# Fitting a minibinder to a DUF4298 domain-containing protein

How does a small protein cover an oily patch when charged side chains crowd its edges? Burying hydrocarbon is favorable, but taking water away from a charge has a cost. That was the problem posed by a largely helical site on a DUF4298 domain-containing protein from Weeksellaceae.

The target sequence: MERQNKYRKFQLQQKNIEDLERQSIRFKRVYSEYENMSDDLWKLENSEGEAVPDDFLEAMILQTSYLEDEIKDWLLQYNASQNEMQP

The starting binder, 65 residues long, which met the site with two helices: SEEERKELEAARSRYRNMLKKFQTQAEILEAAGGPGDKKKIAFLKILIALAKKYIKEIDEQLAAL

The two are predicted to dock like this:
């Protein structure tokens, strides 16, 4: 059984993410960058026998965190806009 | 050794691939980005510099073989 990529944090919101990707070219690019960074982090952490320098790994974690923050903001605004469209 | 060369070349290829991704991301953000992108661009530039540094170090190690 394969382990889940611990850097992928939006599995439960994939429907909203797909909606946002259709509505915004910027969101699609940001989420694609996030997927690439989180996948690269996972591969680096699980790479057998080859050490990655700590400063490189830390910089990747920080960049991924900033991408996560933007994605969270998009999702929050999306949920708010859905509430305004109802009623 | 041959094994050392192969390991260094594989590592260089990984850094080169990541470097290309970081450069493309930074170019897109610089061309289309708003005020909120400055931190993302700054961190991408750090990653670019680090990737270039490690590629150079690997090239030096390969030249010493």
């Amino acid at each position: 059984m394969e382990r889940q990529n611990k850097y992928r944090k939006f599995q439960l919101q994939q429907k909203n993410i797909e909606d946002l990707e259709r509505q915004s070219i910027r969101f699609k690019r940001v989420y694609s960058e996030y997927e690439n960074m989180s996948d690269d982090l996972w591969k680096l952490e699980n790479s057998e026998g080859e050490a990655v320098p700590d400063d490189f790994l830390e910089a990747m974690i920080l960049q991924t965190s900033y991408l996560e923050d933007e994605i969270k903001d998009w999702l929050l605004q999306y949920n708010a806009s859905q509430n305004e469209m109802q009623p | 050794s041959e094994e050392e060369r192969k390991e260094l070349e594989a590592a260089r290829s990984r850094y080169r691939n990541m470097l290309k991704k970081f450069q493309t991301q930074a170019e897109i953000l610089e061309a289309a980005g708003g005020p909120g992108d400055k931190k993302k661009i700054a961190f991408l530039k750090i990653l670019i510099a680090l990737a270039k540094k490690y590629i150079k170090e690997i090239d030096e190690q390969l030249a010493a073989l």

Every structure and binding effect described here was computed, and none was measured. Each variant was built on the best design so far, the incumbent, and compared with it.

## 1. A11->S and R14->Q

We begin on the binder's first helix, where A11 grazed the target's loop residue E50 and R14 formed a salt bridge with it. Together, A11->S and R14->Q were expected to enhance affinity, and both were carried forward.

Binder residues A10, S11 and Q14 now rested against E50, Q14 hydrogen-bonded to its backbone, and binder Y15 reached target V52. A closer fit to the loop may have outweighed an exposed salt bridge, though neither substitution was tested alone.

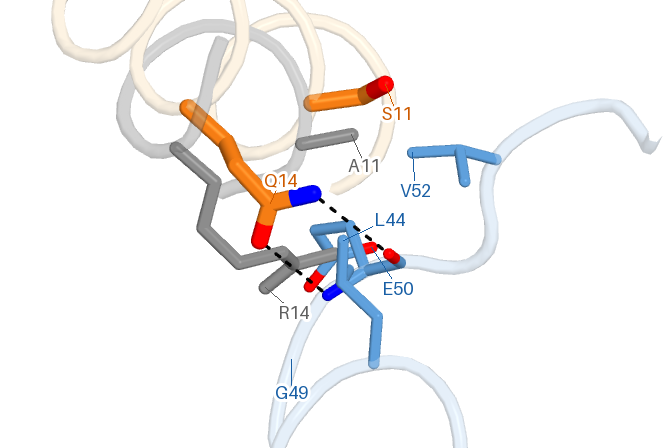
A11->S and R14->Q, with old side chains in gray, new ones in orange, and target L44, G49, E50 and V52 in blue. These views use one predicted model apiece and draw its polar contacts as dashes; the text counts only contacts that most of the models share.

## 2. M18->F

Binder M18 lay against the target's hydrophobic F56 and M60. Exchanging it for phenylalanine was expected to enhance affinity, and this variant became the incumbent.

The ring kept those partners and also reached target D40. A broad, rigid side chain probably covered the patch better than flexible methionine had.

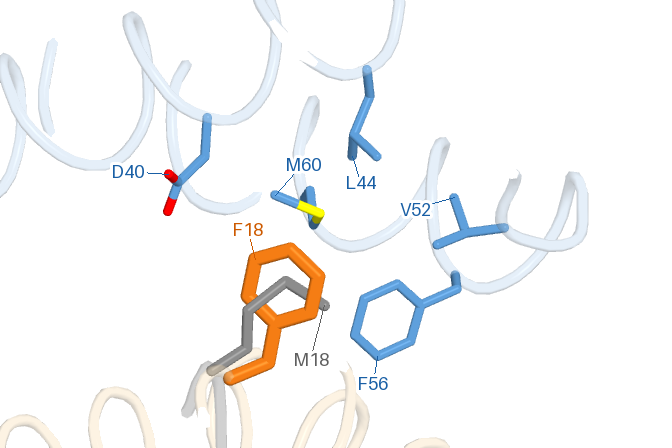
M18->F beside target D40, F56 and M60.

## 3. I28->K and Y54->F

Binder I28 leaned on target R29, while Y54, on the second helix, touched target P53 and hydrogen-bonded to D55. The pair I28->K and Y54->F was expected to reduce affinity greatly, and was dropped.

K28 stayed against R29, and F54 touched target P53 and F56 but lost D55. Either the neighboring positive charges or the missing hydroxyl could have contributed.

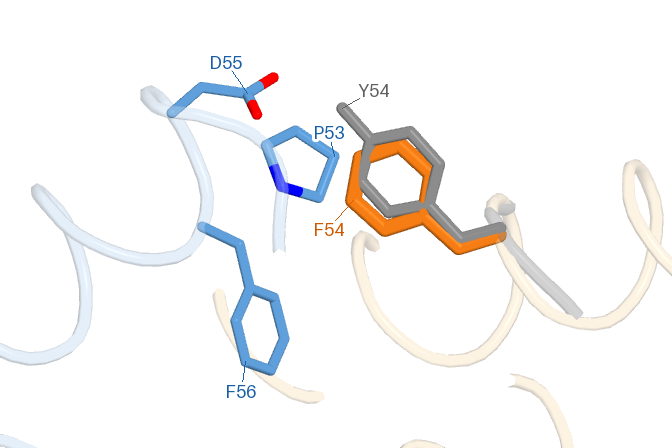
Y54->F with target P53, D55 and F56.

## 4. A10->E and Y15->L

Binder A10 touched target E50, and Y15 covered target V52 and F56. With glutamate and leucine in their respective places, the variant was expected to reduce affinity, so the incumbent stayed.

E10 had no lasting contact and binder S11 lost E50, while L15 sat against target P53 and F56. Repulsion between E10 and E50 was a plausible cause, although this pairing could not establish it.

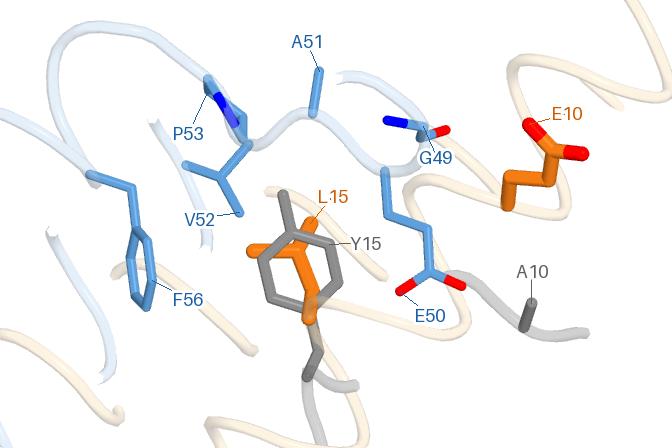
A10->E and Y15->L near target E50, V52, P53 and F56.

## 5. G34->N

G34, in the binder's loop, had no lasting contact with the target. Asparagine there was expected to leave affinity about the same, and was not kept. It only brushed target R26, presumably too lightly to matter.

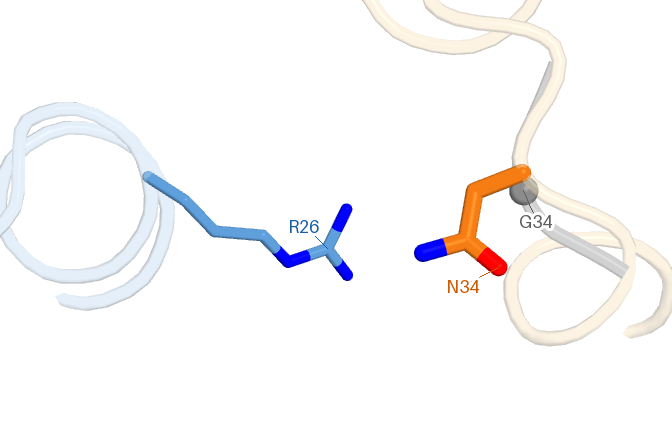
G34->N near target R26.

## 6. Y54->R

Next, arginine replaced binder Y54, which touched target P53 and hydrogen-bonded to D55. The substitution was expected to reduce affinity, and tyrosine remained.

One might have pictured a salt bridge to D55, but R54 found no stable partner, and binder L50 lost D55 too. The long, flexible side chain may have favored solvent over this edge of the site.

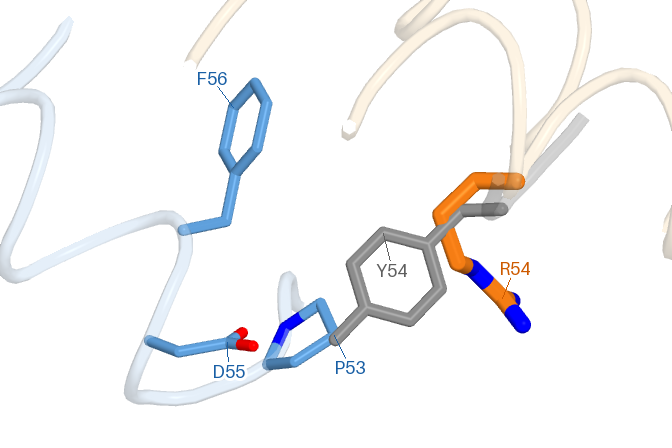
Y54->R with target P53, D55 and F56.

## 7. F18->T

Binder F18 spanned target D40, F56 and M60. Threonine in its place was expected to reduce affinity sharply, and was rejected.

The binding arrangement was too uncertain for new contacts to be described. A short, partly polar side chain probably could not cover the hydrophobic patch.

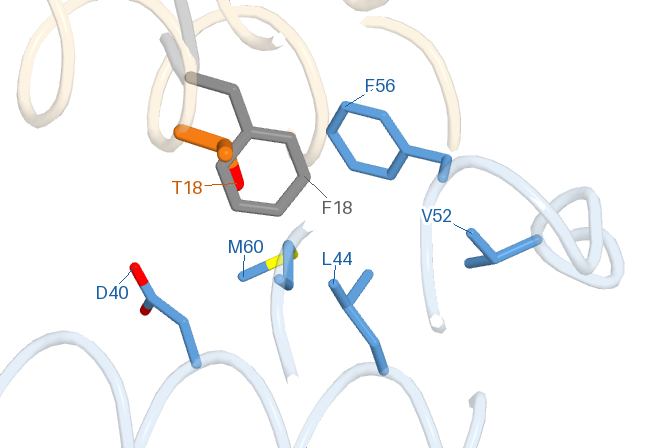
F18->T with target D40, F56 and M60.

## 8. Y15->R

Here arginine replaced binder Y15, which rested on target V52 and F56. This was expected to reduce affinity by a large margin, so the incumbent stood.

R15 kept V52 and hydrogen-bonded to the backbone of target A51, but left F56. The new bond apparently could not pay for bringing a charge to a nonpolar surface.

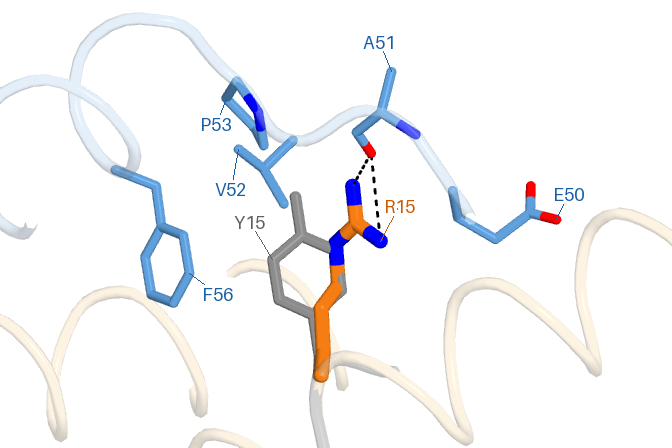
Y15->R beside target A51, V52 and F56.

## 9. L47->V

On the binder's second helix, L47 contacted target F56, A59, M60 and Q63. Shortening it to valine was expected to change affinity little, and leucine was retained.

V47 held only F56 and A59, while binder A51 gained target F56 and binder K21 gained a hydrogen bond to target N36. The gains and losses may have balanced.

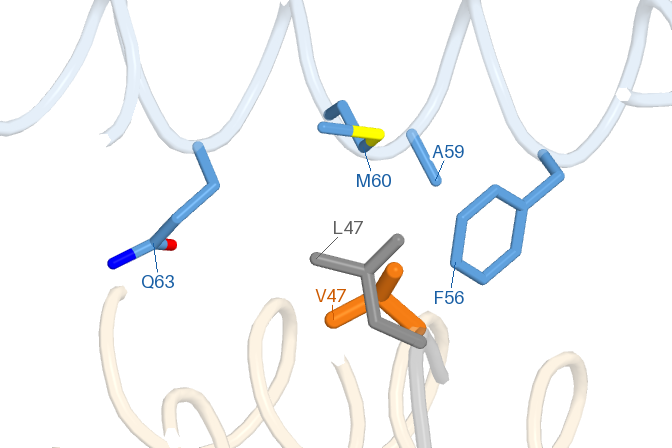
L47->V with target F56, A59, M60 and Q63.

## 10. F43->V

One helical turn away, binder F43 lay against target L62 and Y66. Valine here was expected to enhance affinity greatly, and it joined the incumbent.

Although smaller, V43 kept both partners and added target A59 and Q63. Elsewhere, binder K21 hydrogen-bonded to target N36, while binder F22 left target F56 and binder L47 left Q63. The bulky ring had perhaps kept the helices from seating closely.

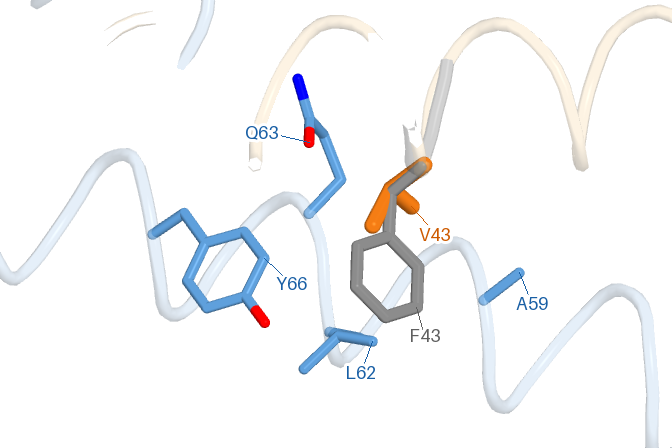
F43->V among target A59, L62, Q63 and Y66.

## 11. Y54->E

In the new incumbent, Y54 still touched target P53 and hydrogen-bonded to D55. Glutamate there was expected to leave affinity essentially unchanged, and was not adopted.

E54 lost the hydrogen bond but, unlike arginine earlier, stayed against P53. The bond thus seemed dispensable, at least in this background. The contacts did not explain why an acid was tolerated near D55.

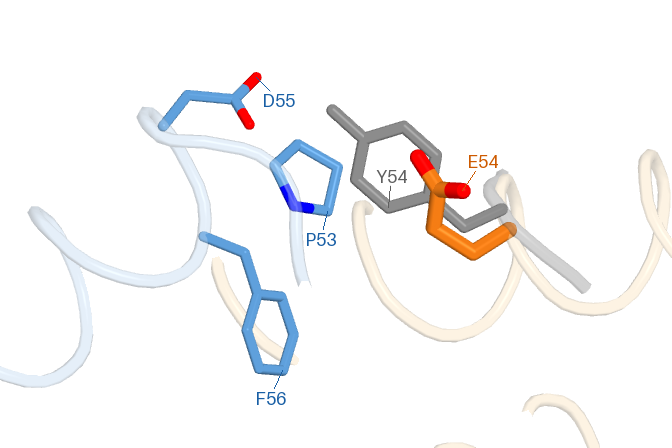
Y54->E with target P53, D55 and F56.

## 12. F18->H and L44->D

Binder F18 covered target D40, F56 and M60, and binder L44 touched target Q63. Combining F18->H with L44->D was expected to reduce affinity, and neither was kept.

H18 retained only F56, while D44 and the backbone of binder K40 hydrogen-bonded to Q63. Lost hydrophobic cover, the cost of dehydrating aspartate, or both may have outweighed those bonds.

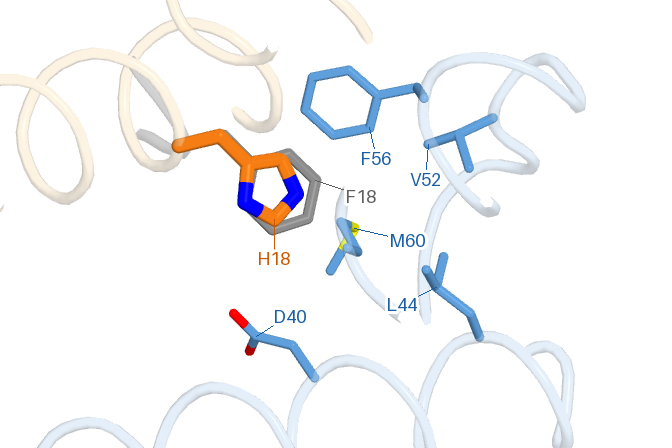
F18->H beside target D40, F56 and M60.

## 13. F18->W

Tryptophan then replaced binder F18 over target D40, F56 and M60. Predicted affinity stayed about level, so phenylalanine remained.

W18 kept those contacts, added target L44 and V52, and hydrogen-bonded to D40. However, the hydrogen bonds from binder Q14 and K21 disappeared. Accommodating the larger ring seemed to cost as much as it gained.

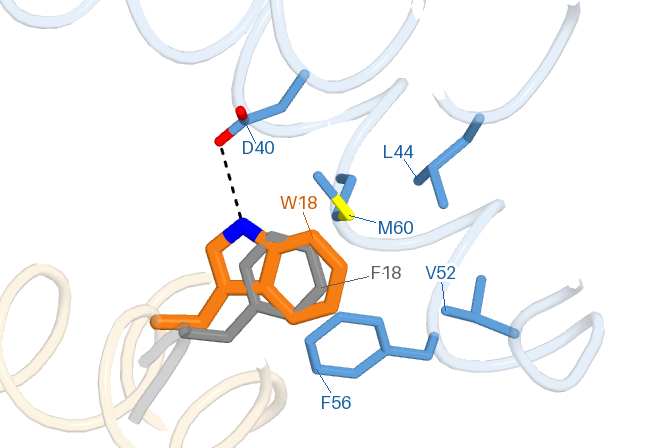
F18->W among target D40, L44, V52, F56 and M60.

## 14. F18->N and F22->M

Binder F22 touched target M37, a turn from where F18 met target D40, F56 and M60. Making F18->N and F22->M together was expected to reduce affinity severely, and the pair was discarded.

M22 reached F56, but N18 scarcely met it, and binder A10 and S11 lost target E50. As with threonine, a small polar residue at position 18 was the likely problem, though M22 may have contributed.

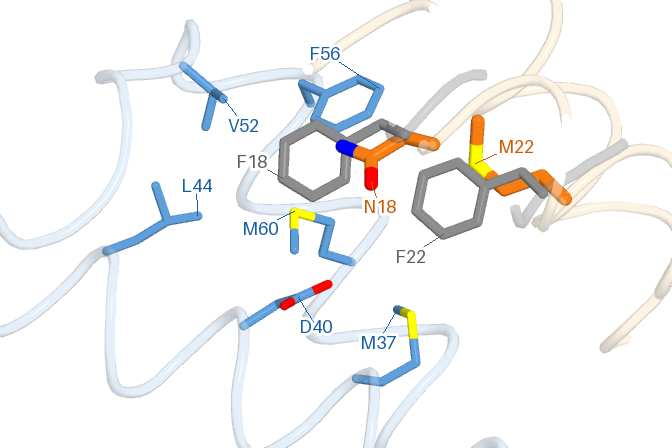
F18->N and F22->M with target M37, D40, F56 and M60.

## 15. L29->A and K40->L

Binder L29 skimmed target R26 and R29. Binder K40 touched target Y66 and L67 and formed a salt bridge with E70, but sat near the positive R26. L29->A with K40->L was expected to make little difference to affinity, and was not retained.

A29 grazed R29. L40 kept Y66 and L67, and its backbone hydrogen-bonded to target Q63. Less repulsion, and a new salt bridge from binder D37 to R29, may have offset the lost one.

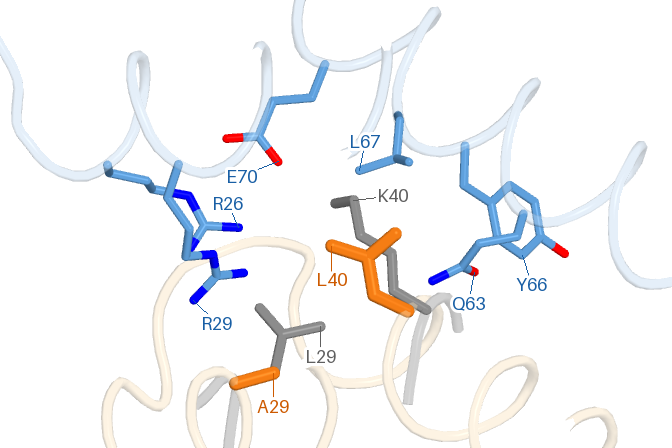
L29->A and K40->L with target R26, R29, Y66, L67 and E70.

## 16. Y15->L and A32->Q

Binder Y15 contacted target V52 and F56, whereas A32 had no regular partner. Y15->L with A32->Q was expected to leave affinity much as it was, and the incumbent held.

L15 kept F56, and Q32 hydrogen-bonded to target R26 and R29. Either leucine was an adequate nonpolar substitute, or the new bonds masked a loss.

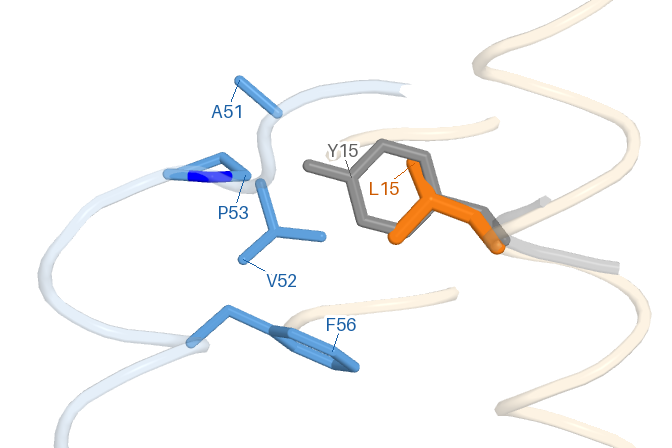
Y15->L near target V52 and F56.

## 17. L50->K

Binder L50 rested against target D55 and F56. With lysine there, no clear change in affinity was expected, and leucine stayed.

K50 preserved both contacts and added a salt bridge to D55. Its hydrocarbon stem probably stood in for leucine, while the charge pair may only have repaid the cost of shedding water.

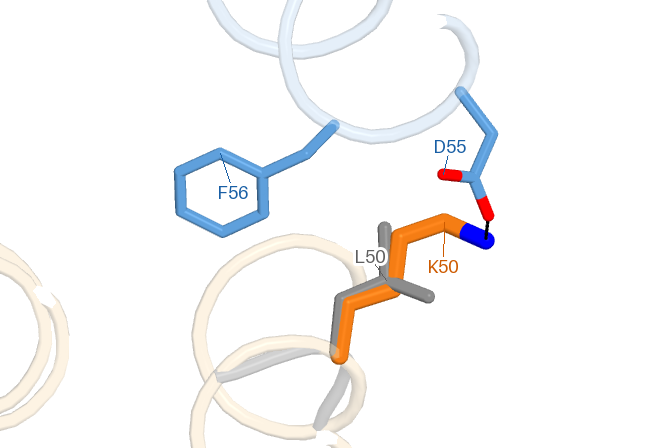
L50->K beside target D55 and F56.

## 18. A32->Y

Binder A32, which made no persistent target contact, became tyrosine. The expected affinity was about the same, and alanine was kept. Y32 found no partner either, suggesting that extra bulk alone offered nothing here.

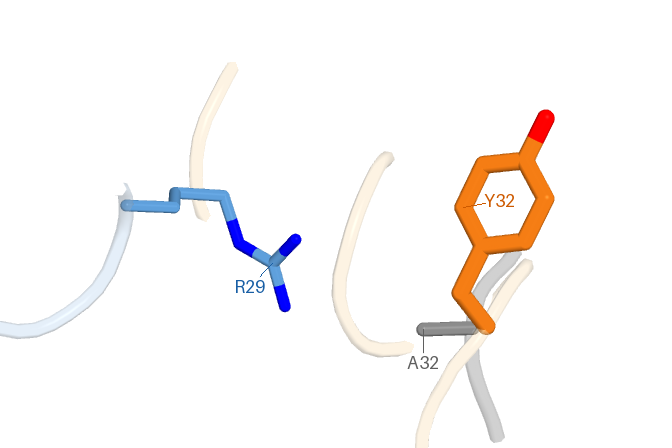
A32->Y near target R29.

## 19. Y15->L and K21->I

Binder Y15 lay on target V52 and F56, while K21 hydrogen-bonded to target N36 and formed a salt bridge with D40. Y15->L with K21->I was expected to leave affinity roughly unchanged, and was not carried forward.

L15 again held F56, which binder F22 also reached, and I21 lost touch with the target. Lysine's polar bonds therefore appeared nonessential. Leucine's repeated tolerance also pointed toward A10->E as the liability in variant 4.

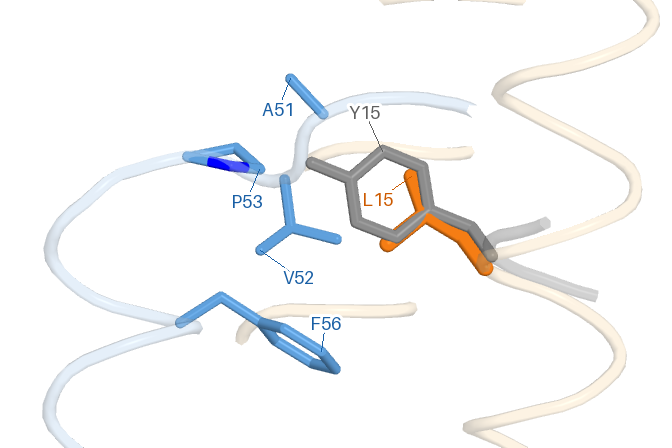
Y15->L with target A51, V52, P53 and F56.

## What this target wants from a binder

The best design overall came from variant 10 and carried A11->S, R14->Q, M18->F and F43->V. Together, these substitutions were expected to enhance affinity greatly over the start.

Its sequence: SEEERKELEASRSQYRNFLKKFQTQAEILEAAGGPGDKKKIAVLKILIALAKKYIKEIDEQLAAL

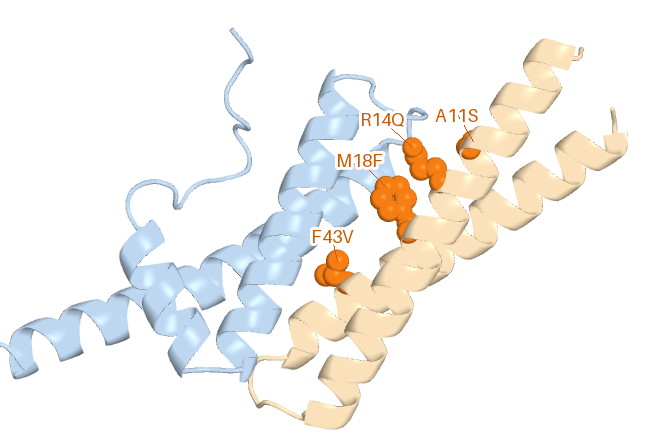
The whole final complex, with the target pale blue, the binder pale orange, and side chains that differ from the start as orange spheres.

The predictions favored nonpolar cover over target F56 and M60. Binder position 18 did best with a large aromatic side chain, phenylalanine or tryptophan. Position 15 suited tyrosine and appeared to accept leucine, while position 47 took leucine or valine. At position 43, facing target A59, L62, Q63 and Y66, compact valine was strongly preferred to phenylalanine.

Around that center, the predictions favored binder S11 and Q14, as a pair, against target E50. Tyrosine was a sound choice at binder position 54, beside target P53 and D55, although glutamate was tolerated. Extra hydrogen bonds or salt bridges at the rim did not reliably enhance predicted affinity.

The predictions argued against small polar residues at binder position 18 and arginine at 15 or 54. More tentatively, because the evidence came from paired substitutions, they disfavored an acid at position 10, H18 combined with D44, and K28 combined with F54.